# Fitting an antibody to a loop of nitrite reductase

Let's begin with a methionine. It sits in a loop of our target, NO-forming nitrite reductase, just ahead of three closely spaced prolines. This stretch offers an antibody nonpolar side chains to lean on and backbone groups for hydrogen bonding.

Here is the target: MTNSLPRTAAAILLLASAGTAGAADLDGAALFETHCSACHNAGGIGTPGFAPPLDRPEFWQELGDNAPKYIAGVVTKGQNAQITVRGESYAGTMMPPVPGASDEELAAITTWVLDDLGKTDKTVTPEDIAAARSGMTIADVKAMRPATE

And here is our starting antibody Fv: VH: DVQLQESGPSLVKPSQTLSLTCSVTGDSSTSSLWSWIRKFPGNRLEYMGYVADYGAAYYNPSLKSRISITRDTSKNQYYLDLNSVTTEDTATYYCANYTLDYWGQGTLVTVSA VL: DIVLTQSPATLSVTPGNSVSLSCRASQSIDKNLHWYQQKSHESPRLLIKAANILESGIPSRFSGSGSGTDFTLSINSVETEDFGMYFCQQVDDYPWTFGGGTKLEIK

Modelled complex:
Amino acid sequence: MTNSLPRTAAAILLLASAGTAGAADLDGAALFETHCSACHNAGGIGTPGFAPPLDRPEFWQELGDNAPKYIAGVVTKGQNAQITVRGESYAGTMMPPVPGASDEELAAITTWVLDDLGKTDKTVTPEDIAAARSGMTIADVKAMRPATE
Amino acid sequence: DVQLQESGPSLVKPSQTLSLTCSVTGDSSTSSLWSWIRKFPGNRLEYMGYVADYGAAYYNPSLKSRISITRDTSKNQYYLDLNSVTTEDTATYYCANYTLDYWGQGTLVTVSA
Amino acid sequence: DIVLTQSPATLSVTPGNSVSLSCRASQSIDKNLHWYQQKSHESPRLLIKAANILESGIPSRFSGSGSGTDFTLSINSVETEDFGMYFCQQVDDYPWTFGGGTKLEIK
């Protein structure tokens, strides 16, 4: 029996993960609980009349390839659209930019939302977050929403 | 429902730091962001900023180099520090939740030599 | 910053008559506008959110209208308890800003 297989396998796994800073290296679900769940509740189920549910696969899948840019814009610029979700109106309460989270942390949170709550195969990178922070406005975020909402 | 109450000095000298406390009581479970607003003589209102329960804050750019808003959830309090005040900072200061549907009573702070 | 201009600065009215207060934004804010009442020695009280949604507990004689840049607060049959200051506030973009106010006073 050789001792090299477990150590070699662990070294290979560490090298694969050590070379990149991305959403997959952070616990997006735990960061969502820290930064988002006070308003959107655990599991992103929302707070009626105050914060819309995020567990809406049809919404995120409708955005398609635009979903990473959209959610990066939301967390960096906020969201001021007036919407109705499942018969509940969300008007007059701006979602603010999320304060105090790094681009890496926001990328992990938003990837978790798109993957776990949105059931998409989309990933948000720290570069997507940085691009939204420097290049988007809240009006751009509003303009990206599907017409049906 | 939530109740908010401001406390702190009513008189501050120019160049000093204005420091206020907001005490939060009642049911705060539907709020995680806490605001400061001020009203100047002449009825001009200014939104100053907010702090999250996890400690991060966002400030009105007009105040960015002078303002600090901090949170202590263990005491159910949050704080305003405004540095290098002048007589133009004389105002009634309010704490409020983020959606501004619950306000404190307000506290008048006069900045005078 | 988005500038809100309220007019008139002062409005004198006999109780029982109806009034309209104006708020104009320097750019479109859709319906992202709130109205507040502040009586002497009191904190602001939210009356209307999102231009036309009446807050719970606010009398039905208050109503709001408008979208874009022009907004109106209407009070049907003003009562003596309605005298005081009225402010509009935009929630379209940070920093949030307030109008300069309209004083509603007895004629």

Numbering runs sequentially along each chain, without an antibody scheme. All structures are computed, and each change in binding is a model's prediction rather than a measurement.

At the outset, the heavy chain covers target Pro96 and Pro99, along with His35 and Phe50. The light chain meets our methionine, target Met94, and reaches Asn80, Gly92 and the helix bearing Lys142.

## Mutant 1

We change heavy-chain leucine 33 to phenylalanine and heavy-chain tyrosine 98 to glutamate, which is expected to hurt badly. In the parent sequence, these CDR-H1 and CDR-H3 residues both rest against target Pro96. The mutant cannot be placed reliably, so we can only infer that extra bulk, or a charge beside that nonpolar ring, fits poorly.

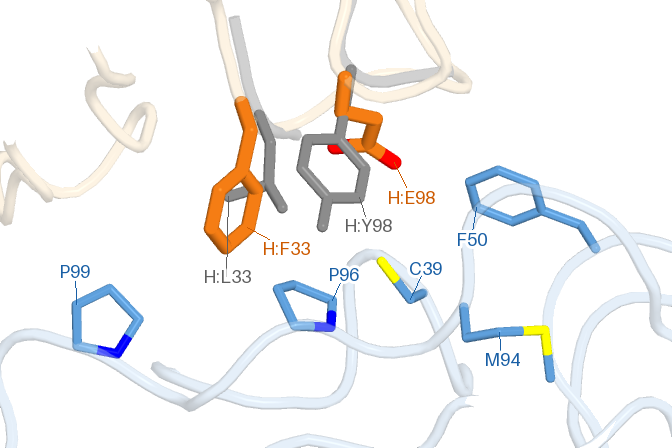
Heavy-chain leucine 33 to phenylalanine and tyrosine 98 to glutamate, with old side chains gray, new ones orange, and target residues, including Met94 and Pro96, blue. In every panel, a dashed line is a polar contact in that particular model; the text goes by what most predictions agree on, which may be fewer bonds.

## Mutant 2

Next come heavy-chain threonine 99 to serine and light-chain aspartate 30 to tyrosine, together expected to hurt severely. Serine lacks threonine's methyl group and loosens the contact with target Phe50. In CDR-L1, neutral tyrosine cannot keep the salt bridge to target Lys142. Heavy-chain Tyr50 also loses its hydrogen bond to the backbone of target Pro97.

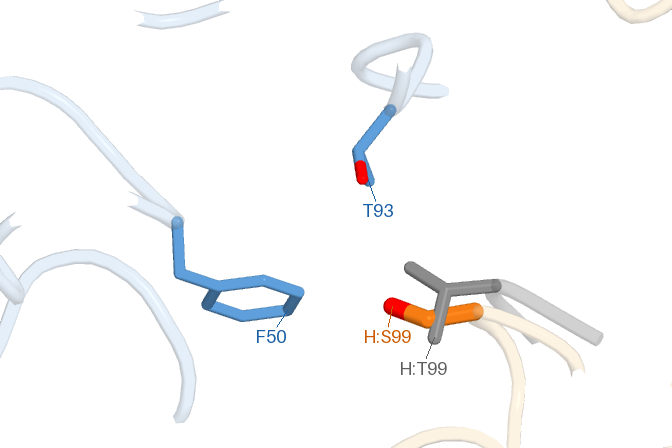
Heavy-chain threonine 99 to serine, beside target Phe50 and Thr93.

## Mutant 3

Changing heavy-chain leucine 33 to isoleucine and light-chain valine 91 to isoleucine is expected to hurt. Light-chain Ile91 gains packing against target Gly92 and Thr93, but heavy-chain Ile33, branching nearer its backbone, leaves target Pro96. Heavy-chain Tyr50 and Tyr54 both lose hydrogen bonds to the target backbone, and these losses plausibly outweigh the gain.

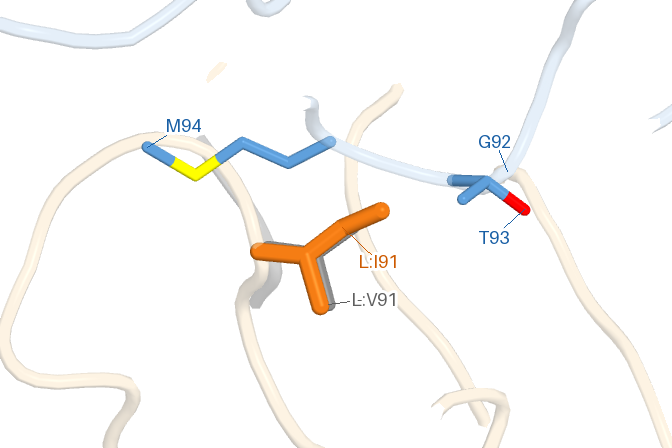
Light-chain valine 91 to isoleucine, with target Gly92, Thr93 and Met94.

## Mutant 4

Now take heavy-chain serine 32 to asparagine and heavy-chain tyrosine 58 to arginine. The pair is expected to hurt. Both positions, previously marginal, gain contact: asparagine with target Ala38, arginine with target Pro97. Meanwhile, the backbone of light-chain Lys31 loses its hydrogen bond to target Gln82. The contacts do not clearly explain this outcome.

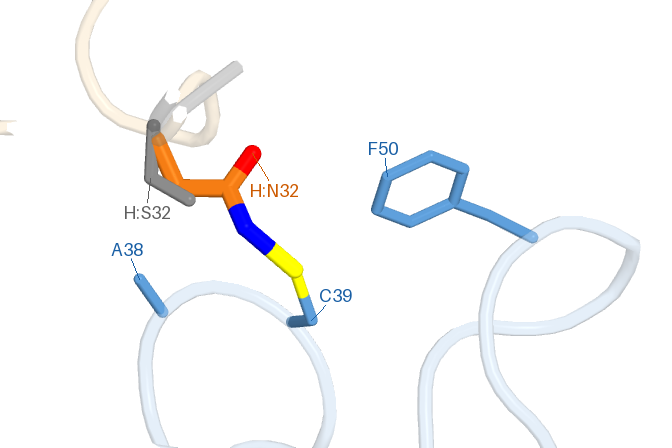
Heavy-chain serine 32 to asparagine, near target Ala38, Cys39 and Phe50.

## Mutant 5

Heavy-chain serine 32 to methionine, paired with light-chain asparagine 32 to histidine, is expected to hurt greatly. The serine only grazes the target, whereas the asparagine hydrogen bonds to target Gln82 and the Asn80 backbone. No dependable complex emerges, perhaps because a histidine ring cannot reproduce those bonds, or because methionine needs too much room.

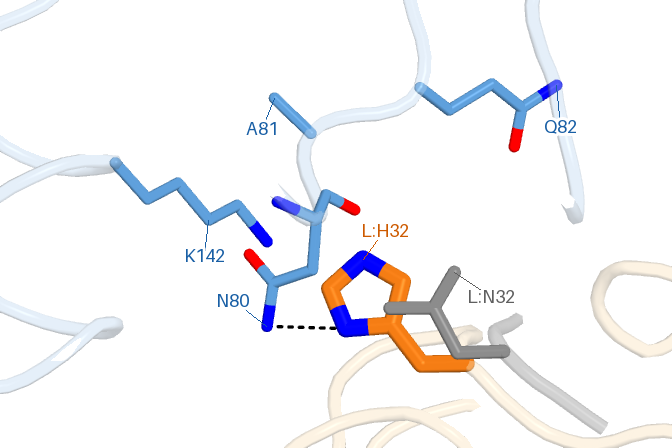
Light-chain asparagine 32 to histidine, near target Asn80, Ala81 and Gln82.

## Mutant 6

With heavy-chain tyrosine 54 to asparagine and heavy-chain threonine 99 to phenylalanine, we expect little difference. Asparagine gives up tyrosine's hold on target Pro99 but hydrogen bonds to His35, and heavy-chain Tyr50 loses its bond to target Pro97. Phenylalanine covers target Thr93 as well as Phe50, which may compensate. We keep the parent sequence.

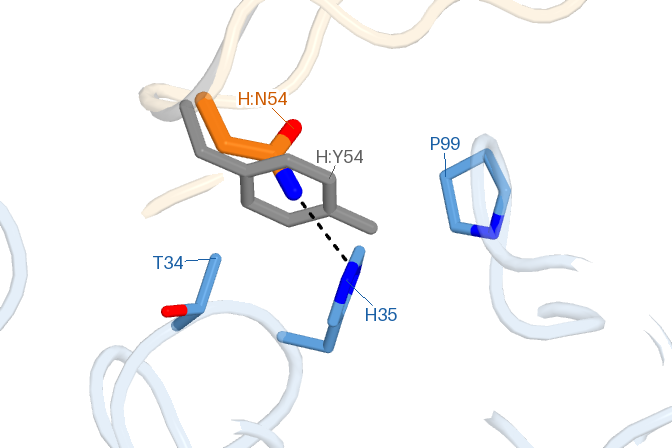
Heavy-chain tyrosine 54 to asparagine near target Thr34, His35 and Pro99, with the old binder overlaid on the new pose.

## Mutant 7

Here we change heavy-chain serine 32 to alanine and heavy-chain threonine 99 to proline, and this is expected to help. Alanine settles against target Ala38, while proline touches target Phe50 more lightly than threonine does. New packing appears between heavy-chain Tyr98 and target Thr93, heavy-chain Tyr54 and target Thr34, and light-chain Trp96 and target Pro96. Proline may hold CDR-H3 in a useful shape, though we cannot separate the substitutions. Both enter the parent sequence.

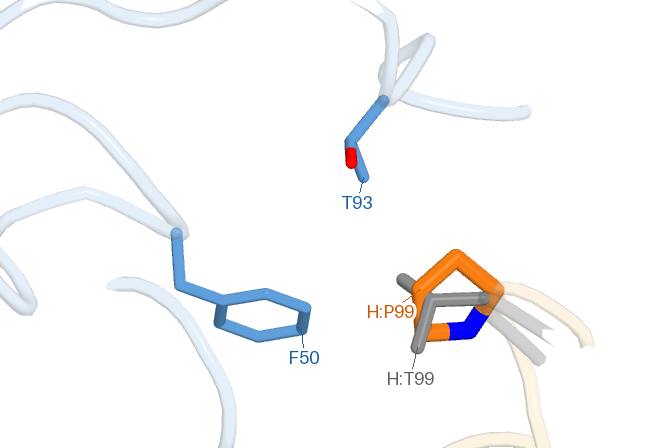
Heavy-chain threonine 99 to proline, beside target Phe50 and Thr93.

## Mutant 8

Heavy-chain alanine 57 to arginine with light-chain aspartate 92 to leucine is expected to hurt sharply. The alanine merely brushes target Pro99, but the CDR-L3 aspartate hydrogen bonds to target Asn80 and pairs with Lys142. Leucine's side chain can do neither. That is a likely cause, although the mutant yields no trustworthy arrangement to inspect.

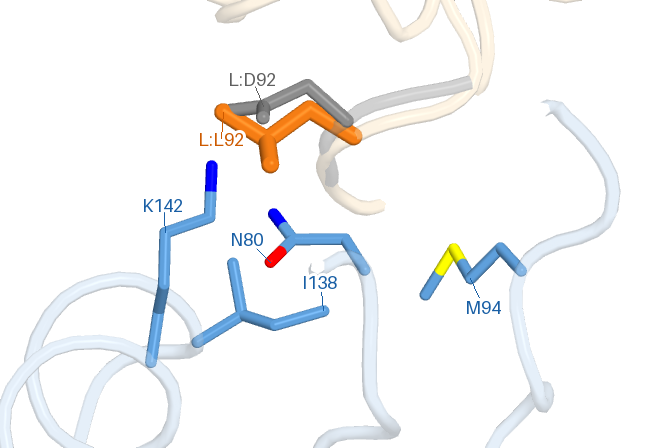
Light-chain aspartate 92 to leucine, overlaid on the earlier pose, near target Asn80, Ile138 and Lys142.

## Mutant 9

Consider heavy-chain leucine 33 to valine and heavy-chain tyrosine 58 to leucine, a combination expected to hurt. Valine loses target Pro96. The tyrosine, which in this parent sequence spans target Pro97 and Pro99, gives way to a leucine that keeps only Pro97. Heavy-chain Tyr98 also leaves target Thr93. The shorter side chains seem to cover too little of the prolines.

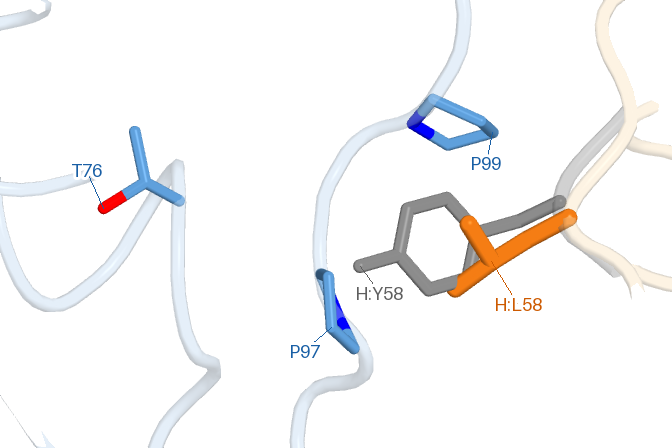
Heavy-chain tyrosine 58 to leucine, with target Thr76, Pro97 and Pro99.

## Mutant 10

Changing heavy-chain serine 29 to leucine and light-chain tyrosine 94 to methionine is expected to help. Heavy-chain position 29 makes no lasting target contact either way. In CDR-L3, however, methionine nestles against target Met94, which tyrosine only skims, suggesting a better fit between two flexible, nonpolar side chains. In the heavy chain, Tyr98 gains target Phe50, while Ala32 and Tyr58 lose their packing on target Ala38 and Pro97, respectively. We carry both substitutions forward.

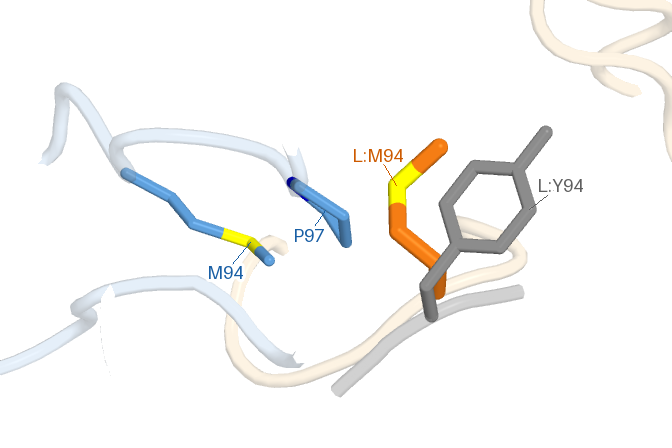
Light-chain tyrosine 94 to methionine, beside target Met94 and Pro97.

## Mutant 11

Heavy-chain tyrosine 54 to serine and light-chain isoleucine 53 to histidine are expected to leave binding about the same. Serine keeps target Thr34 and His35 but loses Pro99, perhaps offset by heavy-chain Ala32 regaining target Ala38. The CDR-L2 histidine, like isoleucine, hardly reaches target Ala91. Neither substitution is kept.

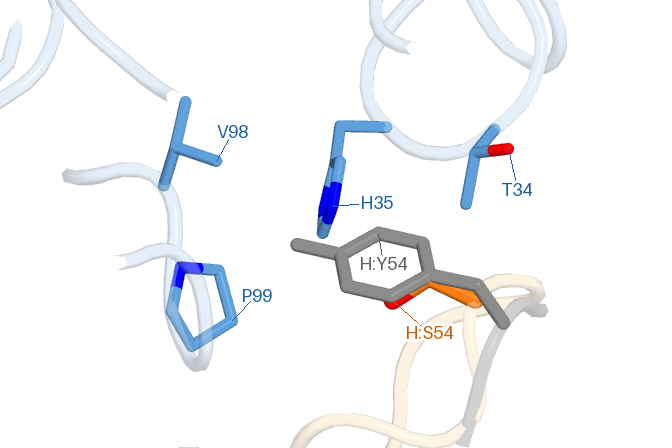
Heavy-chain tyrosine 54 to serine, near target Thr34, His35 and Pro99.

## Mutant 12

We turn to light-chain asparagine 32 to serine and light-chain alanine 50 to glutamine. These are expected to hurt a great deal. Serine still hydrogen bonds to target Asn80, but the bond to its backbone is gone, and glutamine gives up alanine's fit against target Ala91. The antibody shifts, and light-chain His34 loses its bond to the target Gly92 backbone. Glutamine may simply be too large here.

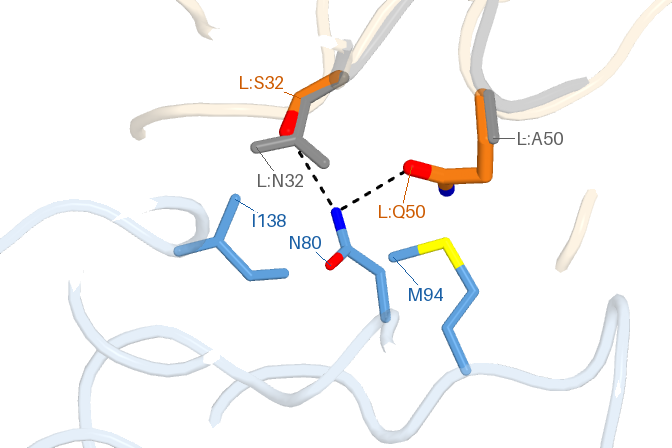
Light-chain asparagine 32 to serine and alanine 50 to glutamine near target Asn80 and Met94, with the old binder overlaid on the new pose.

## Mutant 13

Together, heavy-chain leucine 33 to arginine and heavy-chain tyrosine 54 to isoleucine are expected to hurt badly. Arginine still lies against target Pro96, isoleucine loses target Pro99, and light-chain Met94 no longer packs against target Met94. Since other mutants tolerate losing that Pro99 contact, we might suspect arginine's charge beside a nonpolar ring.

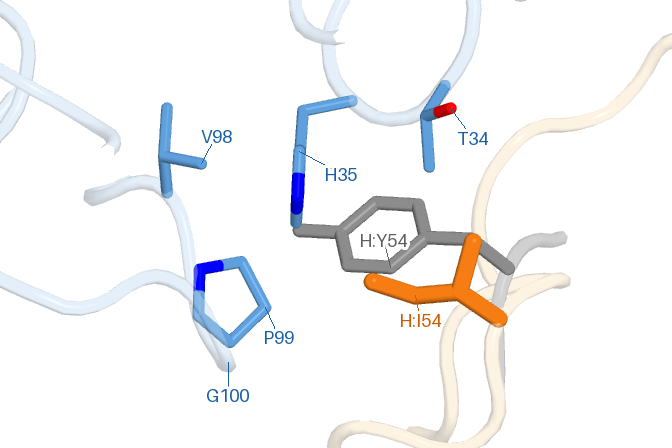
Heavy-chain tyrosine 54 to isoleucine, near target Thr34, His35 and Pro99.

## Mutant 14

Now we change heavy-chain alanine 56 to glycine and light-chain tryptophan 96 to leucine, which is expected to help. Glycine loosens the contact with target Pro99, and leucine only grazes target Met94, where tryptophan covers both Met94 and Pro96. Heavy-chain Tyr98 moves from target Phe50 and Thr93 onto Pro96. Removing bulk may let it settle there, but the contacts alone do not explain the gain. Both substitutions join the parent sequence.

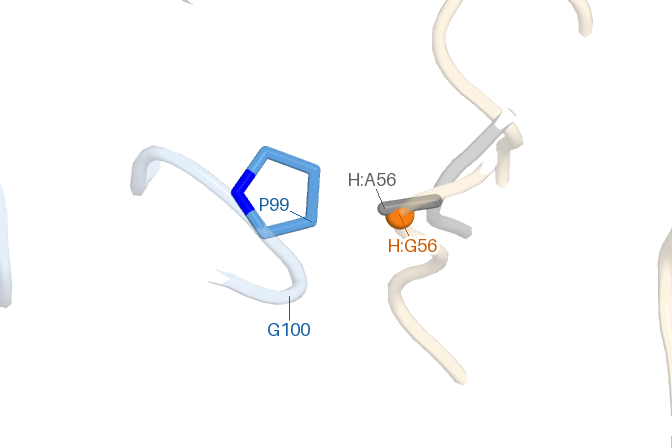
Heavy-chain alanine 56 to glycine, beside target Pro99 and Gly100.

## Mutant 15

Heavy-chain alanine 52 to glutamate, with light-chain methionine 94 to tyrosine, is expected to hurt. Contact actually grows: glutamate presses against target Pro99, and tyrosine reaches target Pro96 and Pro97 as well as Met94. The cost could come from shielding a charge from water, or from accommodating the rigid ring.

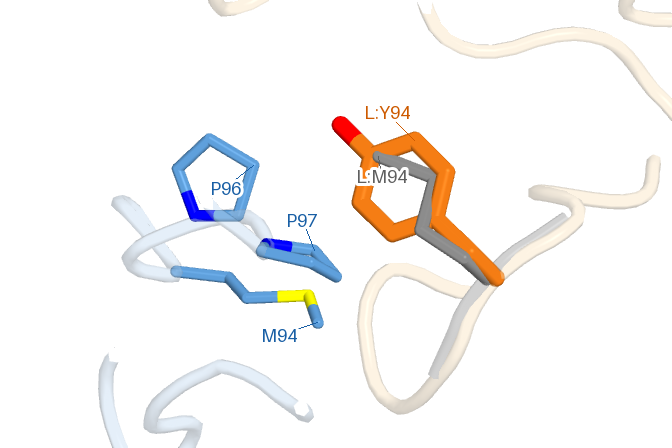
Light-chain methionine 94 to tyrosine, with target Met94, Pro96 and Pro97.

## Mutant 16

Pair heavy-chain alanine 57 to threonine with light-chain methionine 94 to tyrosine, and the change is again expected to hurt. Threonine, like alanine, scarcely meets target Pro99, while tyrosine once more spreads from target Met94 onto Pro96 and Pro97. The shared tyrosine is the likelier cause, though it is never tested alone.

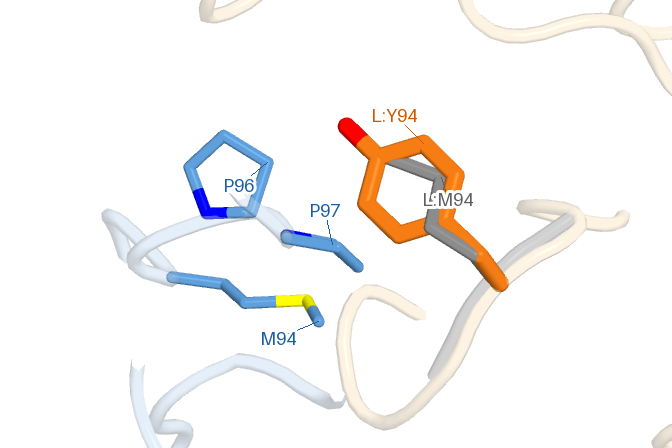
Light-chain methionine 94 to tyrosine, beside target Met94, Pro96 and Pro97.

## What this target wants

Our best design is mutant 14, predicted to bind far better than the start. Its heavy-chain substitutions are serine 29 to leucine, serine 32 to alanine, alanine 56 to glycine and threonine 99 to proline. Its light-chain substitutions are tyrosine 94 to methionine and tryptophan 96 to leucine.

Here is its sequence: VH: DVQLQESGPSLVKPSQTLSLTCSVTGDSLTSALWSWIRKFPGNRLEYMGYVADYGGAYYNPSLKSRISITRDTSKNQYYLDLNSVTTEDTATYYCANYPLDYWGQGTLVTVSA VL: DIVLTQSPATLSVTPGNSVSLSCRASQSIDKNLHWYQQKSHESPRLLIKAANILESGIPSRFSGSGSGTDFTLSINSVETEDFGMYFCQQVDDMPLTFGGGTKLEIK

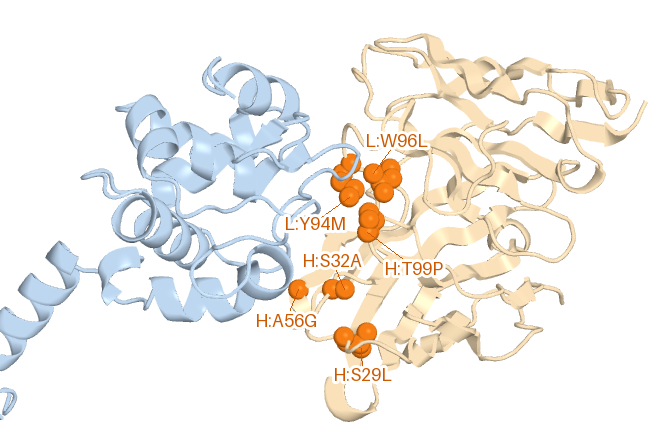
The final complex, with the target pale blue, the binder pale orange, and side chains that differ from the start as orange spheres.

Over the prolines, the predictions favor uncharged, well-fitted side chains. Heavy-chain Leu33 rests on target Pro96, and every mutant replacing it fares worse. Heavy-chain Tyr50 and Tyr98 cover the same ring and hydrogen bond to the target backbone. Heavy-chain position 54 appears more forgiving, accepting serine or asparagine.

On the light-chain side, they favor keeping the polar partners: Asp30 for target Lys142, Asn32 and Asp92 for target Asn80, and His34 for target Gly92. They also favor a small light-chain Ala50 against target Ala91, and a flexible light-chain Met94 against the methionine we began with.

Because the substitutions come in pairs, these individual preferences remain inferences. Still, the predictions favor compact residues at heavy-chain 32 and 56, proline at heavy-chain 99 and leucine at light-chain 96. They argue against putting new charges beside the prolines, removing the light-chain aspartates, or adding bulk merely to touch more of the target.